Shaping a minibinder against an integron gene cassette protein

The target is a bacterial integron gene cassette protein, or possibly one domain of it. Its site combines an exposed strand, neighboring loops and a helix, with aromatic side chains flanked by charged ones. A 63-residue minibinder meets it mainly through its first strand and second helix.

Target sequence: MGMDEPRETIPEEPQGDNPEESSWQFDFSFSESVSWDDLNFKITFVEPVSDELKAEIESVVTKWATNGVDNGYGGKMHSWEIDEKAWKKKNTTFSFWADMGSSNDEKALEVIFQELDKTGKVKGVRLS

Starting binder: QRPRRVTEIEPRGNKFLAYFEDGSPPELLTIDEAIEYFPPNPPSADVIRFLRIALIFMERRRR

Here is the predicted structure of the unmutated complex.
Amino acid sequence: MGMDEPRETIPEEPQGDNPEESSWQFDFSFSESVSWDDLNFKITFVEPVSDELKAEIESVVTKWATNGVDNGYGGKMHSWEIDEKAWKKKNTTFSFWADMGSSNDEKALEVIFQELDKTGKVKGVRLS
Amino acid sequence: QRPRRVTEIEPRGNKFLAYFEDGSPPELLTIDEAIEYFPPNPPSADVIRFLRIALIFMERRRR
Repeated sequence: MGMDEPRETIPEEPQGDNPEESSWQFDFSFSESVSWDDLNFKITFVEPVSDELKAEIESVVTKWATNGVDNGYGGKMHSWEIDEKAWKKKNTTFSFWADMGSSNDEKALEVIFQELDKTGKVKGVRLS
Repeated sequence: QRPRRVTEIEPRGNKFLAYFEDGSPPELLTIDEAIEYFPPNPPSADVIRFLRIALIFMERRRR
């Protein structure tokens, strides 16, 4: 099974299979106004991001969302958009929006959170 | 009952640090308590979805 391949809900990580893998390094929060088909992501970084990290983050989101629309995460995302002025506060926050559609919540969010964690620079992710 | 409305939730292990609309000090709630206070009342299916997902993610994060 590939990382992005859709299939029946698979048991999460194998038990004890990742004992040395660090947990996600960022905080997670959500507002009372969350909606699956109108989901706003705000990513806060530990420091202003470099041009290289900006490109990496945009690529991560684009690849994740494109895969969600084309192949799905147990169901397909409908649409997404990186905000016109996505980078704010001196390049310390990045915002985008998605209609998550029929995608599986655990599977879809796990993929994007894992990719963000790999950067090592994310302080927090807020959903609204 | 608690008249204060929760506006933001931060998962903390198997509980939730809840922030209130009126700026009261945050409180640590169980999932059942968070559902009781998290607007709308009753909470939407999406709010319940995120409460459940948060517990799953926090369990994995601690490993």

All structures and changes in binding here come from calculation, not experiment. Each round alters the template, the best design so far. Mutated residues always belong to the binder, and the partners they touch to the target.

What does glutamine do in place of Pro43, a second-helix residue with no lasting target contact? The predicted effect is positive, and this becomes the template. Gln43 makes no steady contact either, but binder Asp46 now reaches target Val34, and binder Phe50 reaches Leu109. Replacing proline may let the helix settle differently.

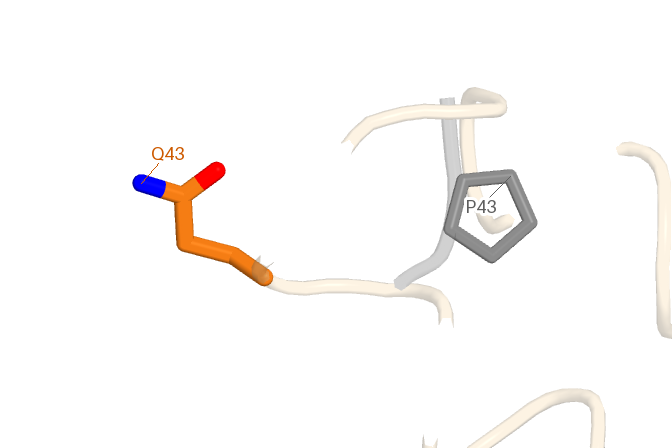
Glutamine in place of Pro43, with no target residue near enough to draw; close-ups show old side chains gray, new ones orange and target residues blue. The close-ups each come from a single predicted structure, whose polar contacts are dashed; some don't hold up in repeat predictions, and the text doesn't count them.

How about glutamine in place of Glu10, which rests on Ser29 from the first strand? Predicted binding is essentially unchanged, so the template stays. Gln10 keeps that contact, suggesting the negative charge is dispensable.

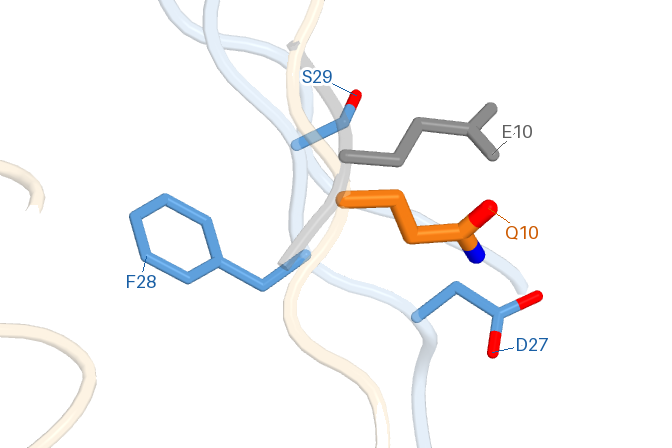
Glutamine in place of Glu10, beside target Asp27, Phe28 and Ser29.

What follows from glutamine in place of Arg49 and glutamate in place of Leu51? On the second helix, Arg49 lies against Trp36 and forms a salt bridge with Asp105, while Leu51 touches Phe30. The pair is strongly disfavored by the calculation and is dropped. No reliable binding arrangement emerges. Losing a charge pair or putting an acid beside an aromatic ring could each be responsible.

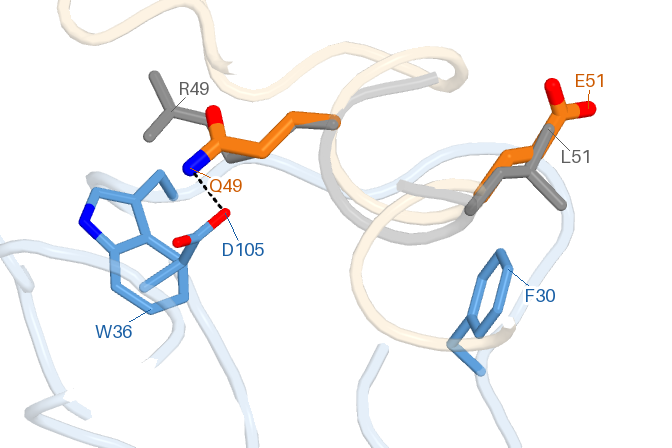
Glutamine in place of Arg49 and glutamate in place of Leu51, with target Phe30, Trp36 and Asp105.

How does proline fare in place of Glu8? This strand residue hydrogen-bonds to Ser29, touches Ser31 and pairs with Arg126. The mutation is predicted to be severely damaging and is discarded. The binder cannot be placed with confidence, probably because proline, with its constrained backbone and missing amide hydrogen, distorts the strand.

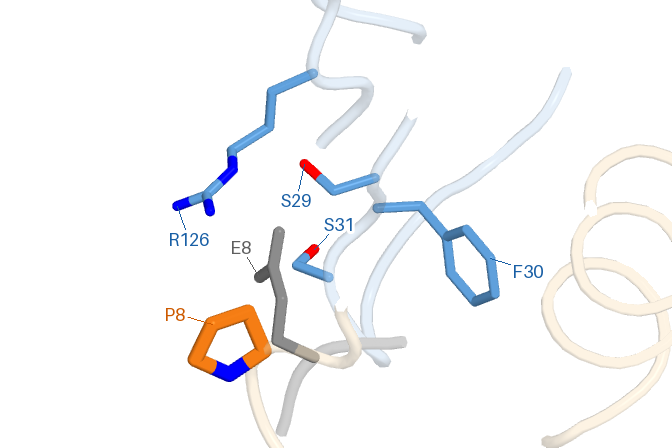
Proline in place of Glu8, near target Ser29, Phe30, Ser31 and Arg126.

And histidine in place of Glu10, still resting on Ser29? This variant is expected to be a stronger binder and becomes the template. His10 keeps Ser29 and hydrogen-bonds to Asp27, which also gains a salt bridge from binder Arg12. Since glutamine made little difference, the benefit probably comes from how histidine meets Asp27, beyond simply removing an acid.

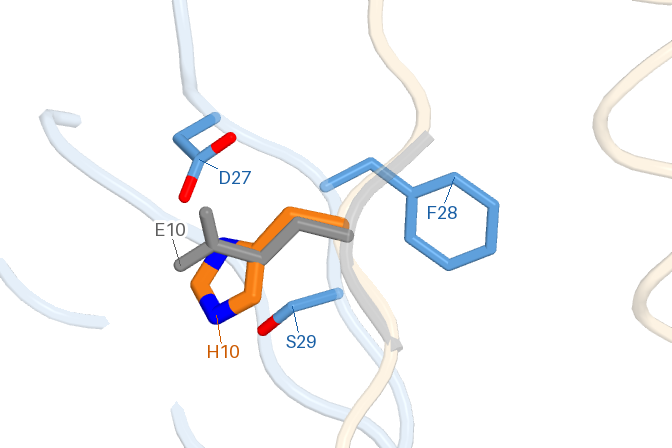
Histidine in place of Glu10, beside target Asp27, Phe28 and Ser29.

What happens with serine in place of Arg61? Near the second helix's end, this arginine lies along Ser22, Ser23 and Trp24, bonds to the Ser23 backbone and pairs with Asp117. The mutation is predicted to be tolerated, without gain, and is not kept. Ser61 merely grazes Glu20, Glu21 and Ser22, so the arginine's many contacts apparently contribute little.

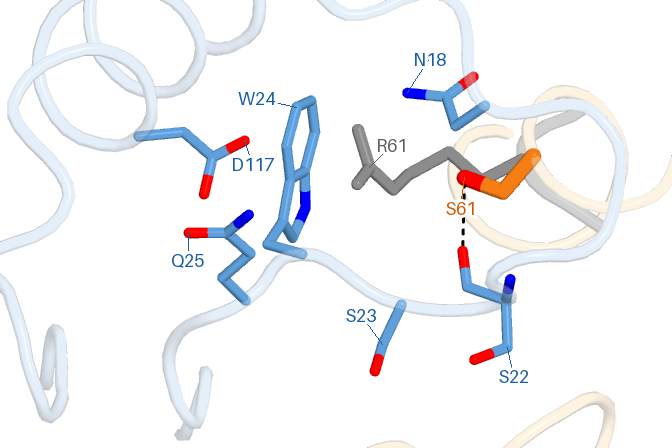
Serine in place of Arg61, with target residues including Ser22, Ser23, Trp24 and Asp117.

What about three helix mutations: lysine in place of Arg49, alanine in place of Phe50 and aspartate in place of Met58? Arg49 engages Trp36 and Asp105, Met58 has no steady partner, and Phe50 sits among Phe30, Val34, Trp36, Leu39, Leu109 and Leu127. Predicted binding is improved, and all three enter the template. Lys49 preserves both contacts, Ala50 touches only Phe30, and Asp58 finds no lasting partner. Binder Asp46 and Ile53 gain contacts with target Trp36. Less bulk may let the helix seat better, though no single mutation can be credited.

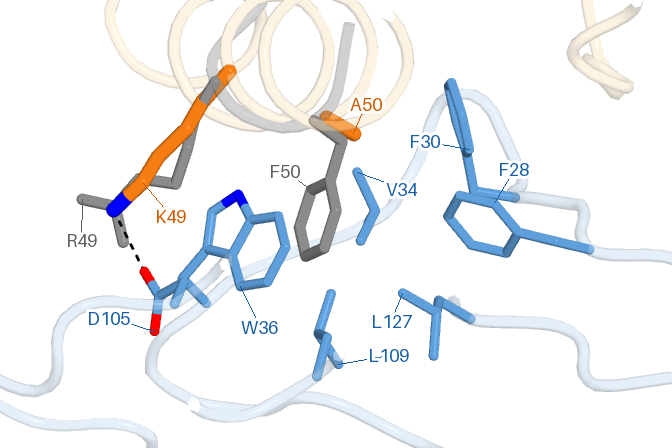
Alanine in place of Phe50 and lysine in place of Arg49, with target residues including Phe30, Trp36 and Asp105.

How does valine compare in place of Ile9, which meets Phe30 through both backbone hydrogen bonding and side-chain packing? The predicted effect is neutral, and isoleucine stays. Val9 keeps both interactions, as might be expected of another branched, strand-friendly residue.

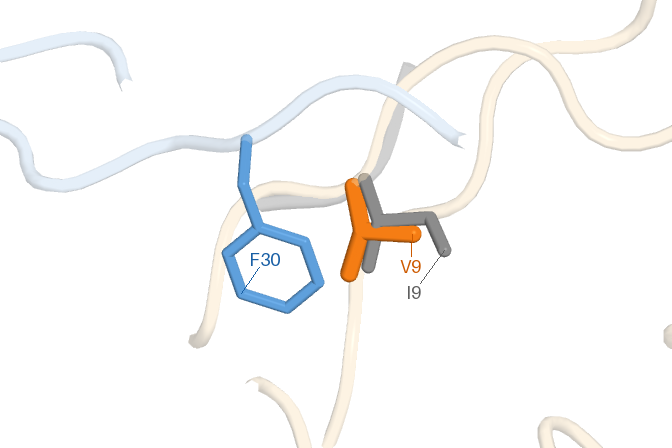
Valine in place of Ile9, against target Phe30.

What comes of alanine in place of Val6 with arginine in place of Lys49? Val6, in the loop before the strand, brushes Glu32; Lys49 engages Trp36 and Asp105. Predicted binding is sharply reduced, and neither is kept. Both new residues retain those partners, but the binder shifts and its Thr7 loses the backbone bond to target Glu32. Arginine served at 49 in earlier templates, so the cause may be Ala6 or arginine's altered surroundings.

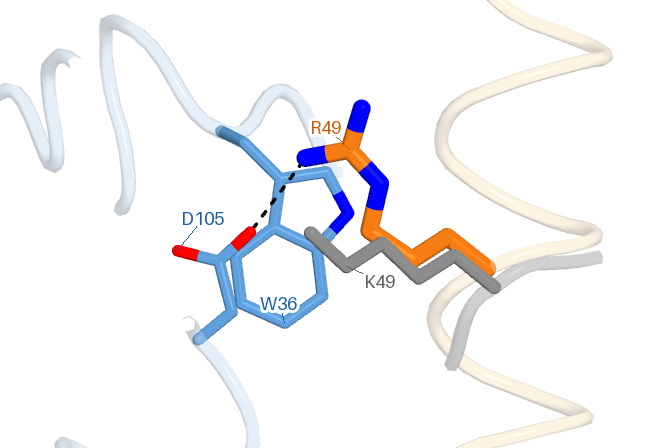
Arginine in place of Lys49, with target Trp36 and Asp105.

What is the effect of asparagine in place of Thr7, whose backbone pairs with Glu32? The calculation disfavors it, so threonine remains. Asn7 keeps the backbone bond, yet the binder shifts. The contacts do not explain the loss, although asparagine generally suits strands less well.

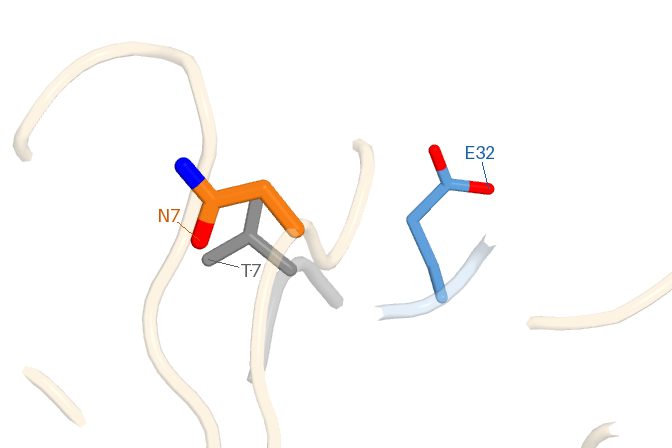
Asparagine in place of Thr7, next to target Glu32.

What if the binder takes aspartate in place of Glu8, glycine in place of Ile9 and tyrosine in place of Lys49? The originals engage Ser29 and Arg126, Phe30, and Trp36 and Asp105, respectively. The predicted effect is strongly negative, and the set is rejected. No dependable complex is modelled. Glycine may loosen the strand and tyrosine cannot supply the salt bridge, but their shares are unknown.

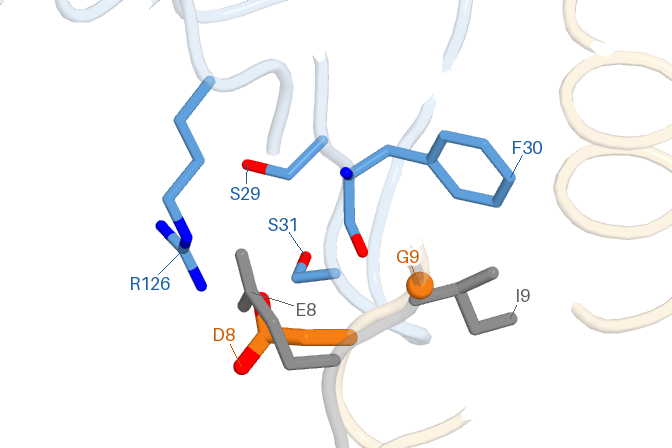
Aspartate in place of Glu8 and glycine in place of Ile9, overlaid on the earlier complex near target Ser29, Phe30, Ser31 and Arg126.

How about glutamine in place of Glu8, asparagine in place of Asp46 and isoleucine in place of Val47? Glu8 bonds to Ser29 and Arg126. On the helix, Asp46 meets Ser35 and Trp36, and Val47 touches Phe30, Glu32 and Val34. Predicted binding is about the same, leaving the template alone. Gln8 hydrogen-bonds to Arg126, Asn46 meets Val34 and Trp36, and Ile47 retains only Glu32. Neither negative charge seems essential, though gains and losses could cancel.

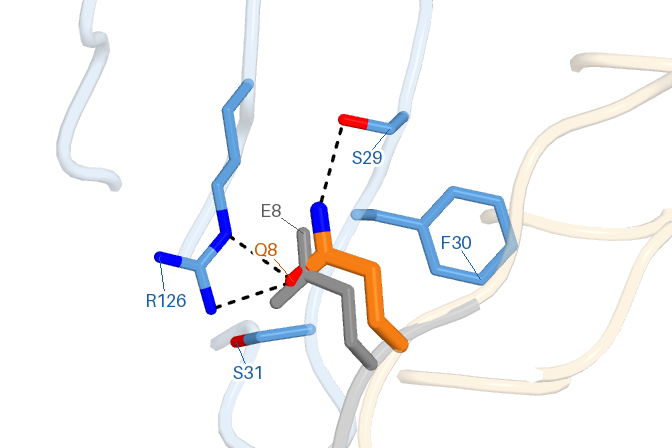
Glutamine in place of Glu8, near target Ser29, Phe30, Ser31 and Arg126.

What does aspartate alone do in place of Glu8, the partner of Ser29 and Arg126? It is predicted to be tolerated, but is not adopted. Asp8 keeps the salt bridge and loses the Ser29 bond. This points to Gly9, Tyr49 or the combination as the trouble in the earlier round containing aspartate.

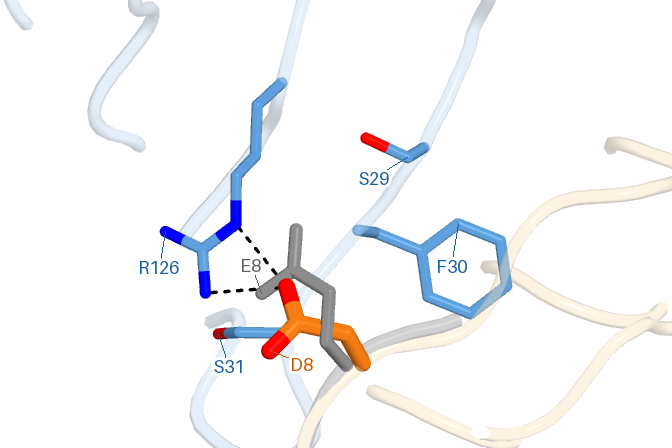
Aspartate in place of Glu8, near target Ser29, Phe30, Ser31 and Arg126.

What results from alanine in place of Glu8, isoleucine in place of Pro11 and lysine in place of Arg61? Glu8 engages Ser29 and Arg126, Pro11 on the strand touches Phe28 and Phe30, and Arg61 now meets Ser22 and Ser23. The calculation shows no clear preference, so the template stands. Ala8 hardly reaches the target, Lys61 keeps the arginine's contacts, and Ile11 adds a backbone bond to Phe28. That bond may offset what position 8 gives up.

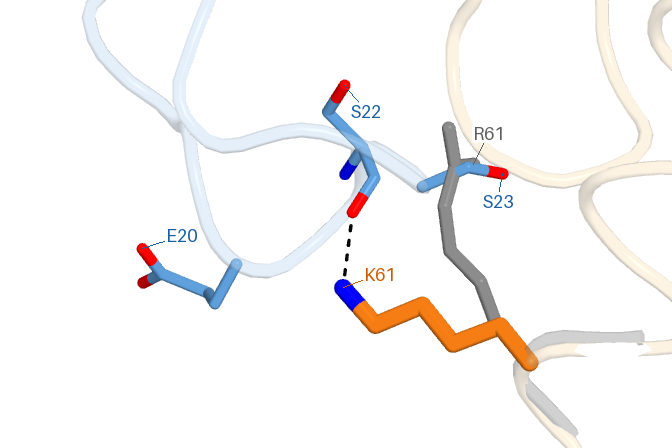
Lysine in place of Arg61, with target Glu20, Ser22 and Ser23.

And tyrosine in place of Arg12 with phenylalanine in place of Leu51? The strand's Arg12 pairs with Asp27, while Leu51 touches Phe30. The variant is expected to be a weaker binder and is set aside. Phe51 still meets Phe30, but Tyr12 has no steady partner, and binder His10 also loses target Asp27. Abandoning that acid is a plausible cause, though the larger Phe51 may contribute.

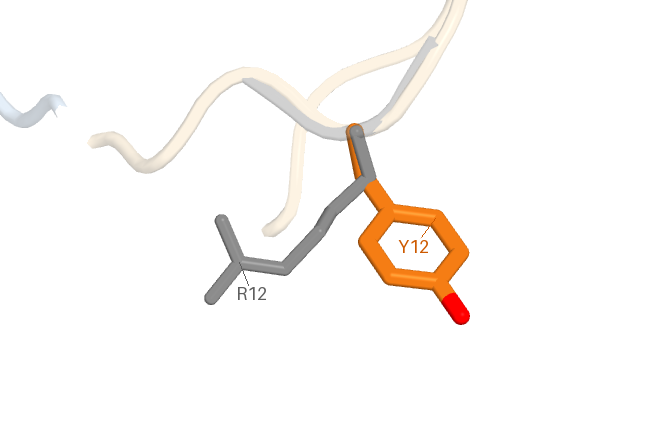
Tyrosine in place of Arg12, with no target residue near enough to draw.

What does leucine do in place of Arg63, the terminal residue, which has no steady target contact? Predicted binding barely changes, and arginine stays. Leu63 has no lasting partner either, presumably lying outside the interface.

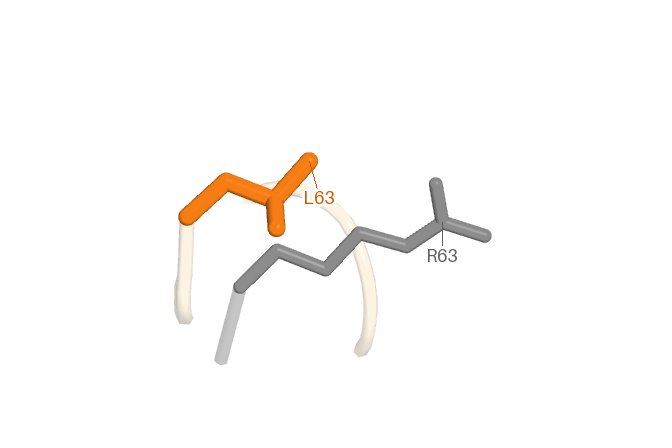
Leucine in place of Arg63, with no target residue near enough to draw.

How does the strand respond to tyrosine in place of Glu8 and valine in place of Pro11? Glu8 bonds to Ser29 and Arg126, and Pro11 touches Phe28 and Phe30. The pair is predicted to be advantageous and joins the template. Tyr8 lies against Ser31 and Arg126, while Val11 packs against Phe28 and bonds to its backbone, using an amide hydrogen that proline lacks. Isoleucine made that bond alongside Ala8 without net gain, so the aromatic ring may matter too; neither mutation is tested alone.

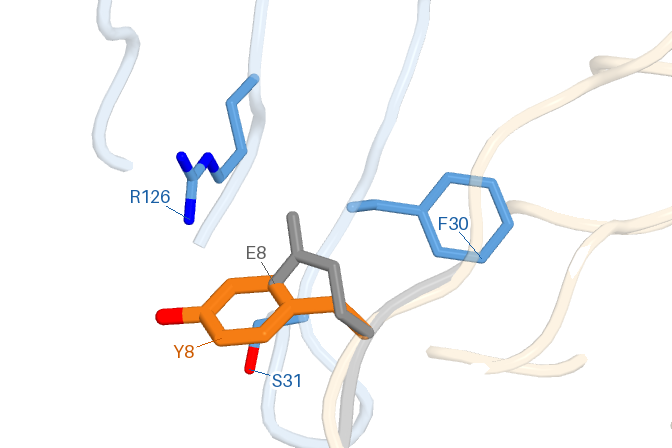
Tyrosine in place of Glu8, with target Phe30, Ser31 and Arg126.

What about alanine alone in place of Val6, the loop residue brushing Glu32? The predicted effect is negative, so valine is retained. Ala6 gains a hydrogen bond to Glu32 through its backbone, but binder Thr7 loses its own, as in the earlier round with this mutation. Valine may help position the start of the strand.

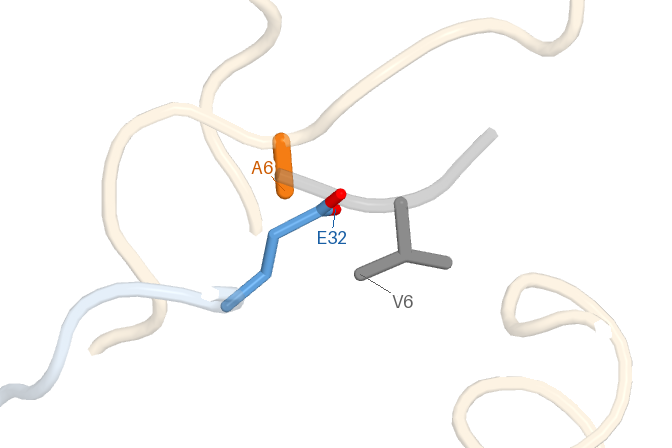
Alanine in place of Val6, next to target Glu32.

The best design overall carries Tyr8, His10, Val11, Gln43, Lys49, Ala50 and Asp58. It is expected to be a much stronger binder than the starting design, and its interface is modelled with confidence.

Final binder: QRPRRVTYIHVRGNKFLAYFEDGSPPELLTIDEAIEYFPPNPQSADVIKALRIALIFDERRRR

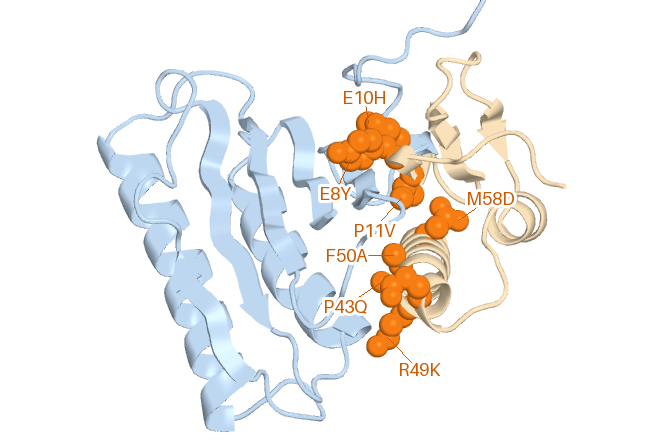
The final complex, with the target pale blue, the binder pale orange and side chains that differ from the start as orange spheres.

What, then, does this target want? The predictions favor a regular binder strand whose positions 7, 9 and 11 pair with the backbone of target Glu32, Phe30 and Phe28. Branched side chains suit this stretch: valine at 6, threonine at 7, isoleucine or valine at 9, and valine at 11. Position 8 accepts several side chains, with tyrosine against target Arg126 in the best design. Histidine at 10 and arginine at 12 complement target Asp27.

On the binder helix, the predictions favor a positive residue at 49 facing target Asp105, with lysine there beside a small Ala50. Nonpolar Val47, Leu51, Ile53 and Phe57 cover the target's aromatic patch, and binder Arg60 pairs with target Glu106 and Glu110, although positions 53, 57 and 60 are never varied. Glutamine is preferred to proline at 43, while 61 and 63 appear permissive.

The calculations argue against proline at 8, alanine at 6 and asparagine at 7. With less certainty, since these come only in combinations, they also discourage glycine at 9, an acid or phenylalanine at 51, and removing the positive charge at 12 or 49.